The target is a G domain-containing protein from Bacteroidia.

Target sequence: MEQKLLIGVLGNLGAGKTTTWNNFFGRNVHTGKNVRHITIHDQKIPVFLINGAPLERKTNLEYILPDEDPKIVLSSFLYHKDVKQNFEFFIKKGYDLYILWLNPGYSDPDDKFLFYNAGIINYLMSNGATVSVKNGKMMPEFRVNDIKNYLYAWYKTHSNLEYK

Starting minibinder sequence: RERERERNREKIEKLAEKLLELIKTNNLSKEFARDLILDLGDYLMEEFGEEFKEFRDEAVARLLEAVQ

Backbone model:
Amino acid sequence: MEQKLLIGVLGNLGAGKTTTWNNFFGRNVHTGKNVRHITIHDQKIPVFLINGAPLERKTNLEYILPDEDPKIVLSSFLYHKDVKQNFEFFIKKGYDLYILWLNPGYSDPDDKFLFYNAGIINYLMSNGATVSVKNGKMMPEFRVNDIKNYLYAWYKTHSNLEYK
Amino acid sequence: RERERERNREKIEKLAEKLLELIKTNNLSKEFARDLILDLGDYLMEEFGEEFKEFRDEAVARLLEAVQ
Repeated sequence: MEQKLLIGVLGNLGAGKTTTWNNFFGRNVHTGKNVRHITIHDQKIPVFLINGAPLERKTNLEYILPDEDPKIVLSSFLYHKDVKQNFEFFIKKGYDLYILWLNPGYSDPDDKFLFYNAGIINYLMSNGATVSVKNGKMMPEFRVNDIKNYLYAWYKTHSNLEYK
Repeated sequence: RERERERNREKIEKLAEKLLELIKTNNLSKEFARDLILDLGDYLMEEFGEEFKEFRDEAVARLLEAVQ
């Protein structure tokens, strides 16, 4: 079984991607070079954060990630036709994908739905991703709790070989 | 060859079932669900081509009916 997890927040500009990760850690956080830790219940879980969608940063994931693949990556993704390349990078490395799609995003009109003919969501589902649709106008605590619950459950099931 | 066509039919049906599950699990509005289902049709055309048009169109129509 693959023992790597990607939790992604996918959305348009201003959708709430950064707000989600800042709320998750309880402080302003930036993409760094080092693994971080998050404590959820009785577990101190190592995670690698990409807070700033690679397409927005105009940076290749190859240069963001450390040499050894992190077991758990938390990342932002821009809802853009080219985002499939970002997901493909993680899929080829064997990551399980859990993607929160912020639609509408925080800055979108209430009745705005973001669709591209590139089939981004269908691409994710065809590659085994779990996709959840979230309203980016809601308080970030709600989606953050969902992320923490998912991460904790995954970690308890898949991480006993990764204890360091 | 015939097994490959059957596998492609199964892939199309499985993806349609996953999309319906996503729509129901997330309580998407009829309008949002309809747009996602039409996007599935475009995706399936790109991935499987005209050879599977009849099955693709039937799957899309069934999904649209299910979310009415």

All structures and outcomes described here are computed predictions, and no binding was measured.

In trial 1, the binder mutations L22Y+D39N are predicted to be damaging relative to the starting design. L22, on the binder's first helix, lies against target M125 and V131, while D39, on the second helix, hydrogen bonds to target N122. The variant cannot be placed reliably, so its contacts are unknown. A hydroxyl in a nonpolar site or the loss of the carboxylate could be responsible. The starting design remains the running best.

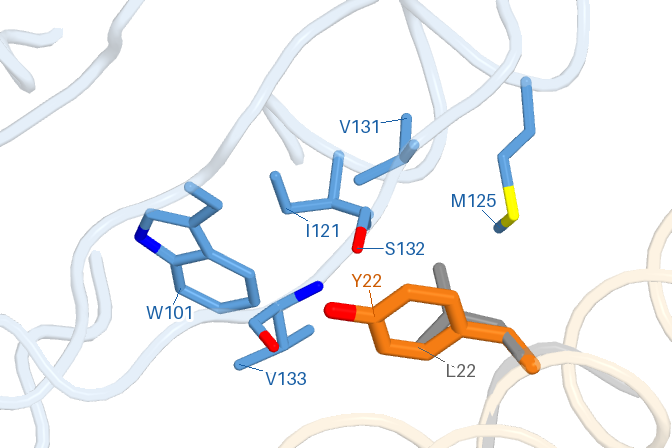
L22Y laid onto the earlier design's pose near target M125, V131 and V133, with the old side chain in gray, the new one in orange and target residues in blue. Each close-up shows one of several predicted models, with close polar atoms joined by dashes; only those that persist from model to model count as bonds in the text.

Trial 2, L19A+N26Y, ranks worse than the running best. Both positions are on the first helix, where L19 touches target M125 and N26 hydrogen bonds to the backbone of target V133. The variant has no dependable binding mode. Alanine removes nonpolar surface, and tyrosine may be a poor substitute for a compact amide beside a strand.

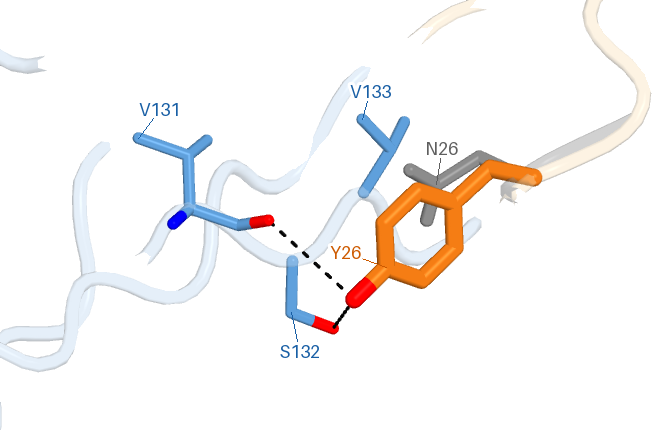
N26Y beside target V131, S132 and V133.

L15S+D39R, in trial 3, is expected to reduce affinity. Serine shortens a first-helix leucine that rests on target M125 and S126, and arginine puts a long cation in place of the hydrogen bond acceptor facing target N122. Either could unsettle the interface, but the predicted placement is too uncertain to tell.

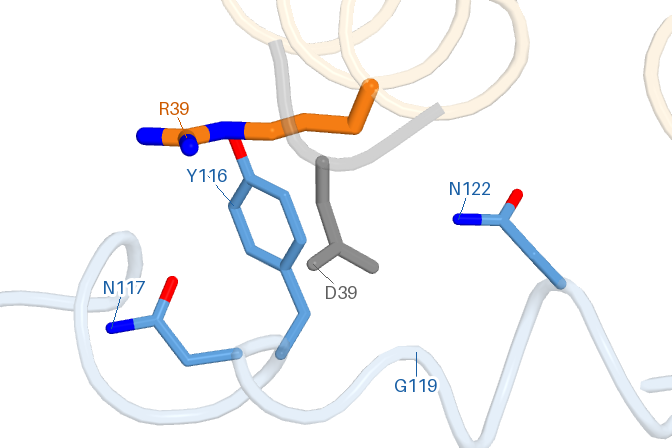
D39R with target Y116, N117, G119 and N122.

In trial 4, F32R+Y43E ranks worse. On the second helix, F32 sits against target W101, N103, F113 and F115, while Y43 covers target G119, N122 and Y123 and hydrogen bonds to target S126. Both rings give way to charged groups, which are costly to bury, and this may be why no reliable complex emerges.

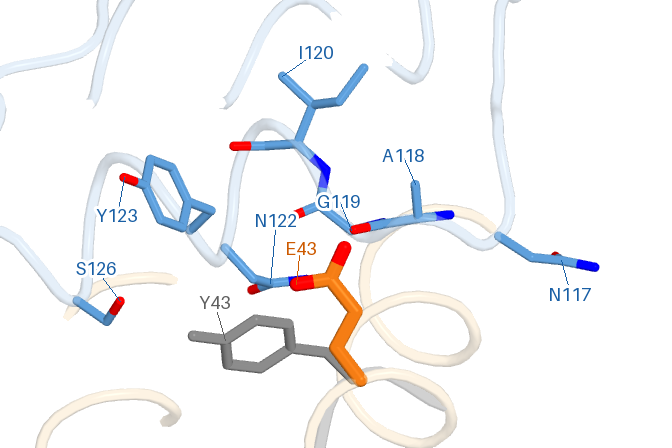
Y43E laid onto the earlier design's pose, near target G119, N122, Y123 and S126.

Trial 5 introduces D35F+L40M, which is predicted to be advantageous. On the second helix, D35 touched target F115, whereas F35 has no consistent partner, and M40 meets target N122 as leucine did. Binder L15 moves from target S126 to N122, and binder Y43 loses its hydrogen bond to S126. These shifts suggest a slight reseating but do not clearly explain the gain. Both mutations enter the running best.

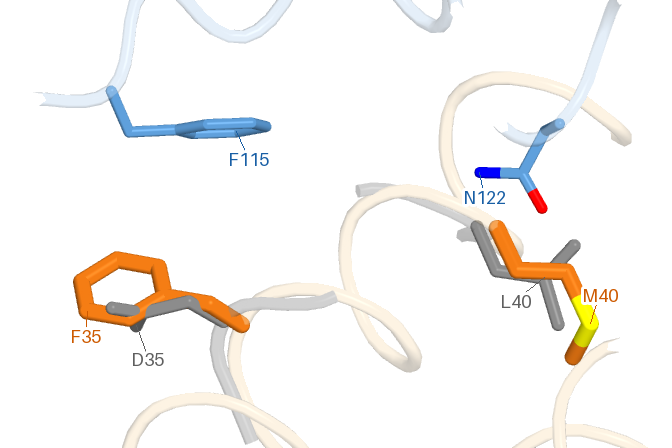
L40M and D35F with target F115 and N122.

Trial 6, N26Q+F32M, is expected to enhance affinity. The longer Q26 keeps the hydrogen bond to the target V133 backbone and also reaches target S132. M32 only grazes target W101, N103 and F113, where phenylalanine sat firmly. Binder L36 gains contact with target I121 and a backbone hydrogen bond to target N122, while binder L19 draws away from target M125. A more flexible residue 32 may let the second helix settle closer, although neither mutation is isolated. Both are carried forward.

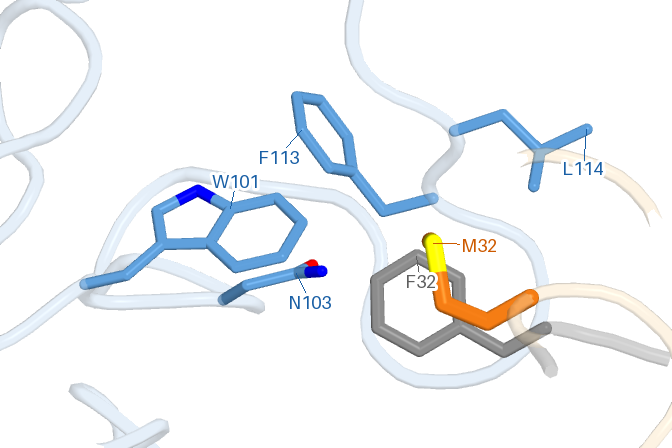
F32M near target W101, N103, F113 and L114.

M32N+M40S ranks far worse in trial 7. The two methionines lie on the second helix, one at the edge of the target's W101 and F113 patch and the other against target N122. With short polar residues in their place, the binder has no well-defined position, plausibly because too little nonpolar surface remains on this face.

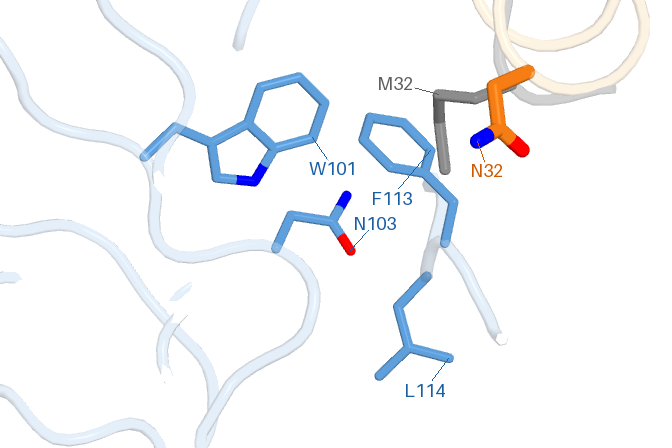
M32N near target W101, N103, F113 and L114.

In trial 8, D39E+Y43R is predicted to be severely damaging. In the running best, D39 touches target N117 and hydrogen bonds to the target's G119 backbone and N122, and Y43 lies over target N122, Y123 and S126. The variant's binding mode is unresolved. An extra methylene may carry the carboxylate past its partners, and arginine may cover the target helix less well than a ring.

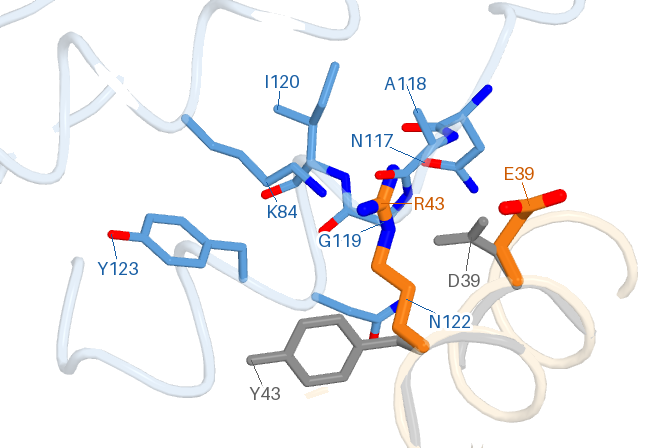
Y43R and D39E laid onto the earlier design's pose, near target N117, G119, N122 and Y123.

Trial 9, L22W+Y43R, is expected to reduce affinity sharply, and again gives no trustworthy placement. Tryptophan may be too large for the space that L22 occupies beside target V131. Y43R is shared with trial 8, which casts suspicion on losing the tyrosine, but it is not tested alone in either trial.

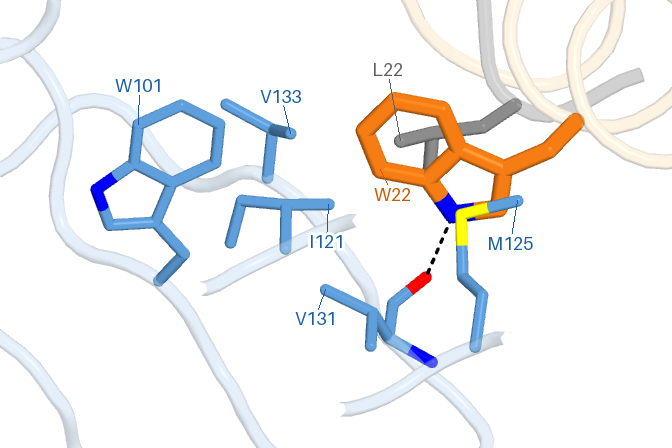
L22W among target W101, I121, M125, V131 and V133.

With K18F+L19I, trial 10 ranks much worse. K18, on the first helix, lies along target M125 and hydrogen bonds to its backbone, while L19 only brushes target N122 and M125. The variant's contacts cannot be assigned. Phenylalanine cannot donate the lysine's hydrogen bond, and β-branched isoleucine may fit the helix less comfortably than leucine.

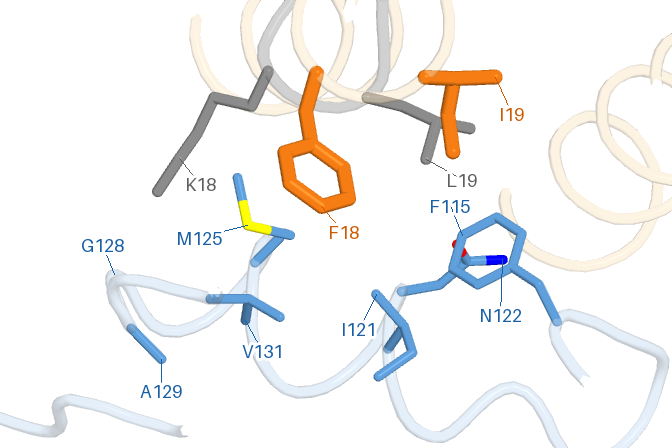
K18F and L19I near target I121, N122, M125 and G128.

Trial 11, Q26N+M32A, is predicted to be damaging. The restored N26 still hydrogen bonds to the target V133 backbone but no longer reaches target S132, and A32 touches only target F113. Binder L36 loses the contact with target I121 and the backbone hydrogen bond to target N122 that appeared in trial 6. Because these vanish with a small residue at position 32, simply removing the phenylalanine's bulk seems insufficient to explain that earlier gain.

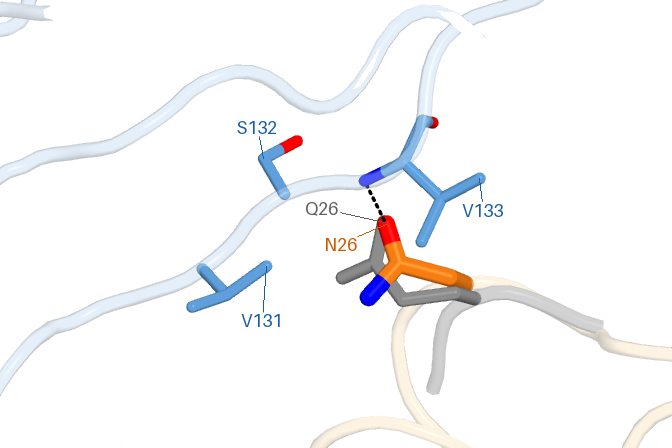
Q26N beside target V131, S132 and V133.

In trial 12, L22F+S29P ranks better. Where L22 touched only target V131, F22 spans target I121, M125, V131 and V133, bridging a helix and a strand, and binder M32 now rests against target W101. Phenylalanine appears to fill this nonpolar hollow without tyrosine's hydroxyl or tryptophan's bulk, though those were tried with other partners. Position 29 has no lasting target contact before or after, but proline could contribute by stiffening the loop between the helices. The pair joins the running best.

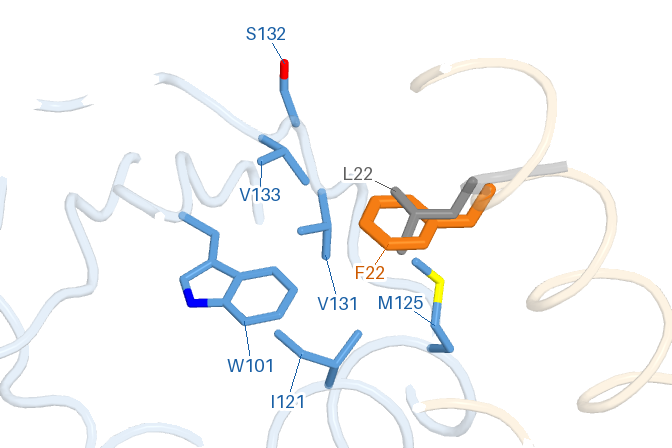
L22F among target W101, I121, M125, V131 and V133.

F35R+M40I, in trial 13, is predicted to be strongly damaging. In the running best, F35 has come to lie against target F115, Y116 and N117, and R35 retains only F115. I40 still touches target N122. Binder L15 loses target N122 and M125, while binder L19 regains M125 and binder Y43 recovers its hydrogen bond to target S126. This partly reverses earlier shifts, suggesting that the new charge or the branched side chain seats the helices less favorably.

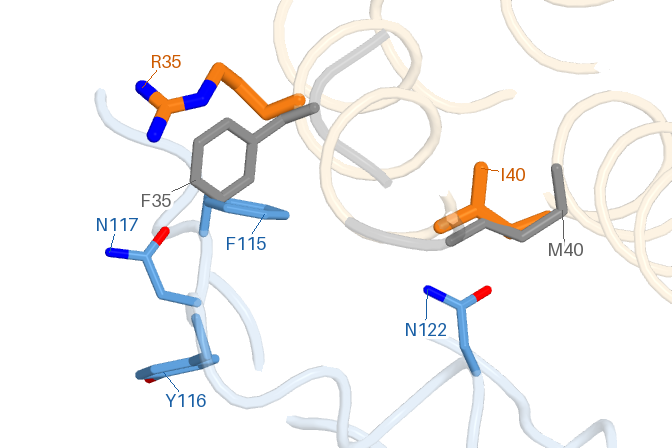
F35R and M40I with target F115, Y116, N117 and N122.

Trial 14, E21T+D42N, is predicted to be tolerated, ranking about level with the running best. Position 21, on the first helix, makes no persistent target contact as either residue. On the second helix, N42 keeps the hydrogen bond that D42 makes to target N117, so this bond does not seem to need a charge. Neither mutation is kept.

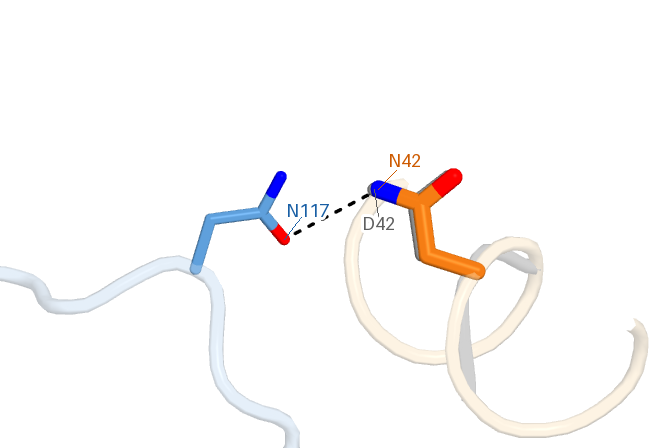
D42N beside target N117.

In trial 15, D42N+F52M leaves the ranking essentially unchanged. This time N42 makes only marginal contact with target N117, and position 52, in a binder loop, has no steady partner on the target before or after. The hydrogen bond from position 42 therefore looks dispensable. The running best is unaltered.

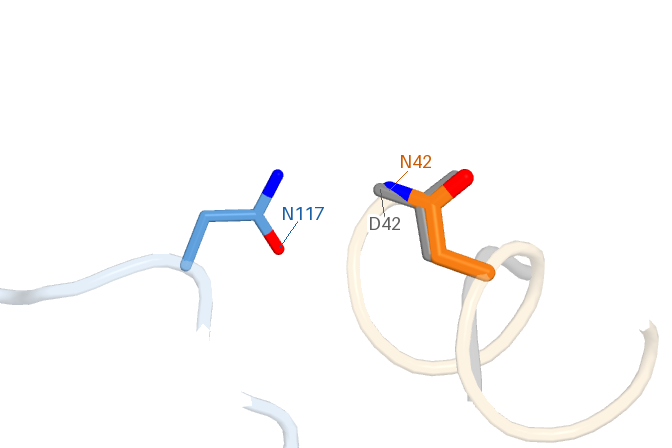
D42N with target N117.

Trial 16, F35A+E58A, is expected to enhance affinity. A35 gives up the ring's contacts with target F115, Y116 and N117, and position 58, on the third helix, has no regular target contact in either form. The contacts do not account for the improvement, although alanine's high helix propensity may help at either site. A ring at position 35 is evidently not required, and both alanines are carried forward.

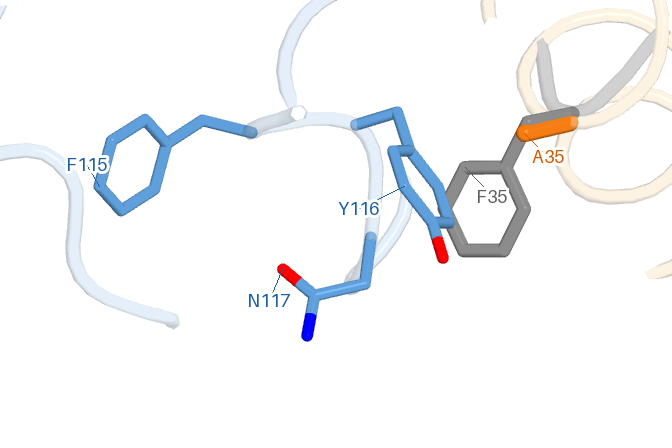
F35A near target F115, Y116 and N117.

E31L+L36D ranks far worse in trial 17. Both lie on the second helix, where E31 has no stable target contact but L36 nestles against target W101 and I121 and hydrogen bonds to target N122 through its backbone. The variant cannot be docked with confidence. Burying a carboxylate against those nonpolar residues is the likelier cause, although E31L may contribute.

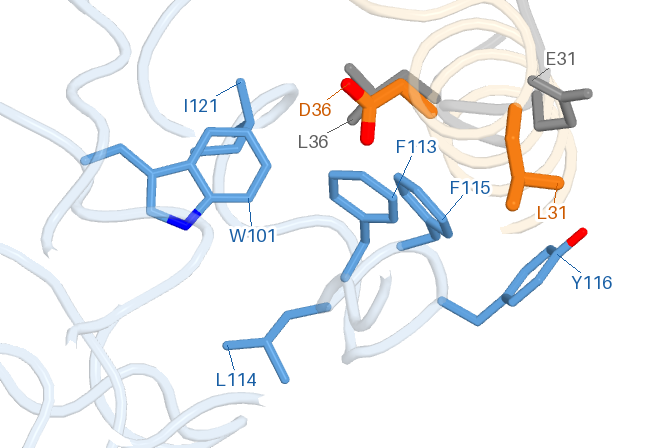
L36D and E31L near target W101, F113, F115 and I121.

For M32H+D39P, in trial 18, the predicted damage is large and the binding mode uncertain. Histidine replaces the methionine lying on target W101. Proline removes a carboxylate that now hydrogen bonds to the target's A118 and G119 backbone as well as to N122. It also lacks a backbone NH and could distort the second helix.

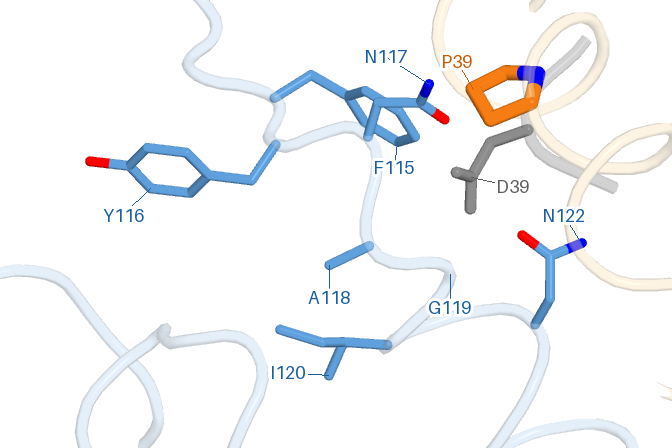
D39P near target N117, A118, G119 and N122.

Trial 19, L19F+D39E, is expected to reduce affinity markedly. F19 lies against target N122 and M125, where leucine only skimmed N122, and binder L15 gains target S126. However, E39 loses the aspartate's hydrogen bonds and makes just faint contact with target A118 and N122. Binder L36 also loses target I121 and its backbone hydrogen bond to N122. The longer acid, the larger ring or both may push the second helix away.

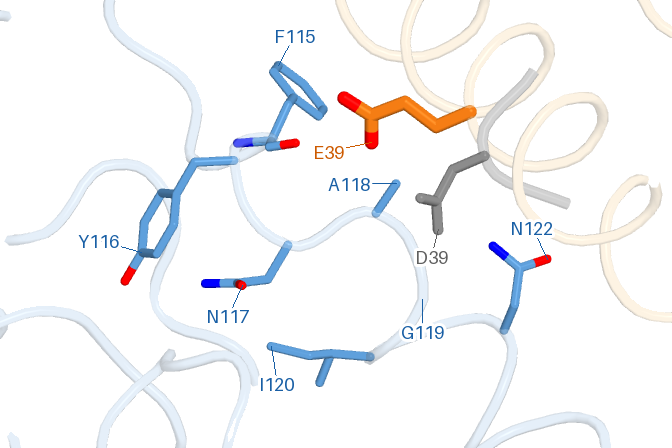
D39E near target N117, A118, G119 and N122.

The best design overall is that of trial 16, which differs from the start by L22F+N26Q+S29P+F32M+D35A+L40M+E58A. It ranks far better than the starting design, and its interface is predicted with confidence.

Final sequence: RERERERNREKIEKLAEKLLEFIKTQNLPKEMARALILDMGDYLMEEFGEEFKEFRDAAVARLLEAVQ

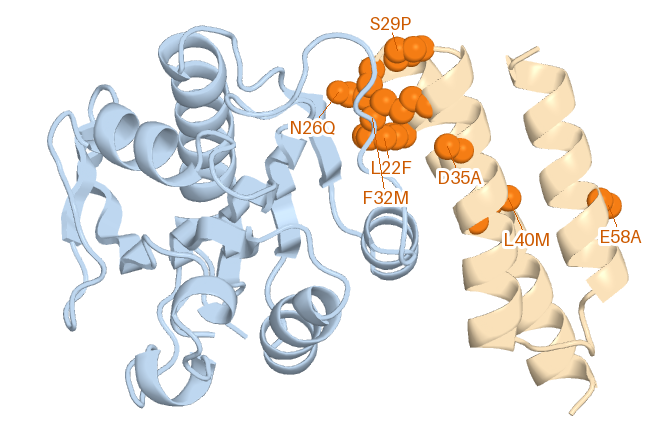
The final complex, with the target in pale blue, the binder in pale orange and side chains that differ from the start as orange spheres.

The predictions favor a binder that presents two helices to the target's I120–S126 helix and the neighboring strands and loop. Nonpolar side chains fill the center, with binder F22 among target W101, I121, M125, V131 and V133, binder L36 against W101 and I121, and flexible binder M32 on W101. Around them, binder L15 and M40 meet target N122, binder L28 touches target V133, and binder Y43 lays its ring over target N122, Y123 and S126.

The favored polar groups address the target's backbone. A short carboxylate at binder position 39 reaches target A118 and G119 as well as N122, binder K18 donates a hydrogen bond to target M125, and binder Q26 bonds to target V133 while touching S132. Alanine suffices at binder positions 35 and 58, proline suits position 29, and positions 21, 42 and 52 tolerate the changes tried.

The predictions disfavor every tested replacement of binder D39, even glutamate, along with charged residues at positions 35, 36 or 43 in place of the favored ones, polar residues or alanine at 32, serine or isoleucine at 40, tyrosine or tryptophan at 22, and loss of L15 or K18. Since all mutations were made in pairs, these preferences for individual positions remain inferences.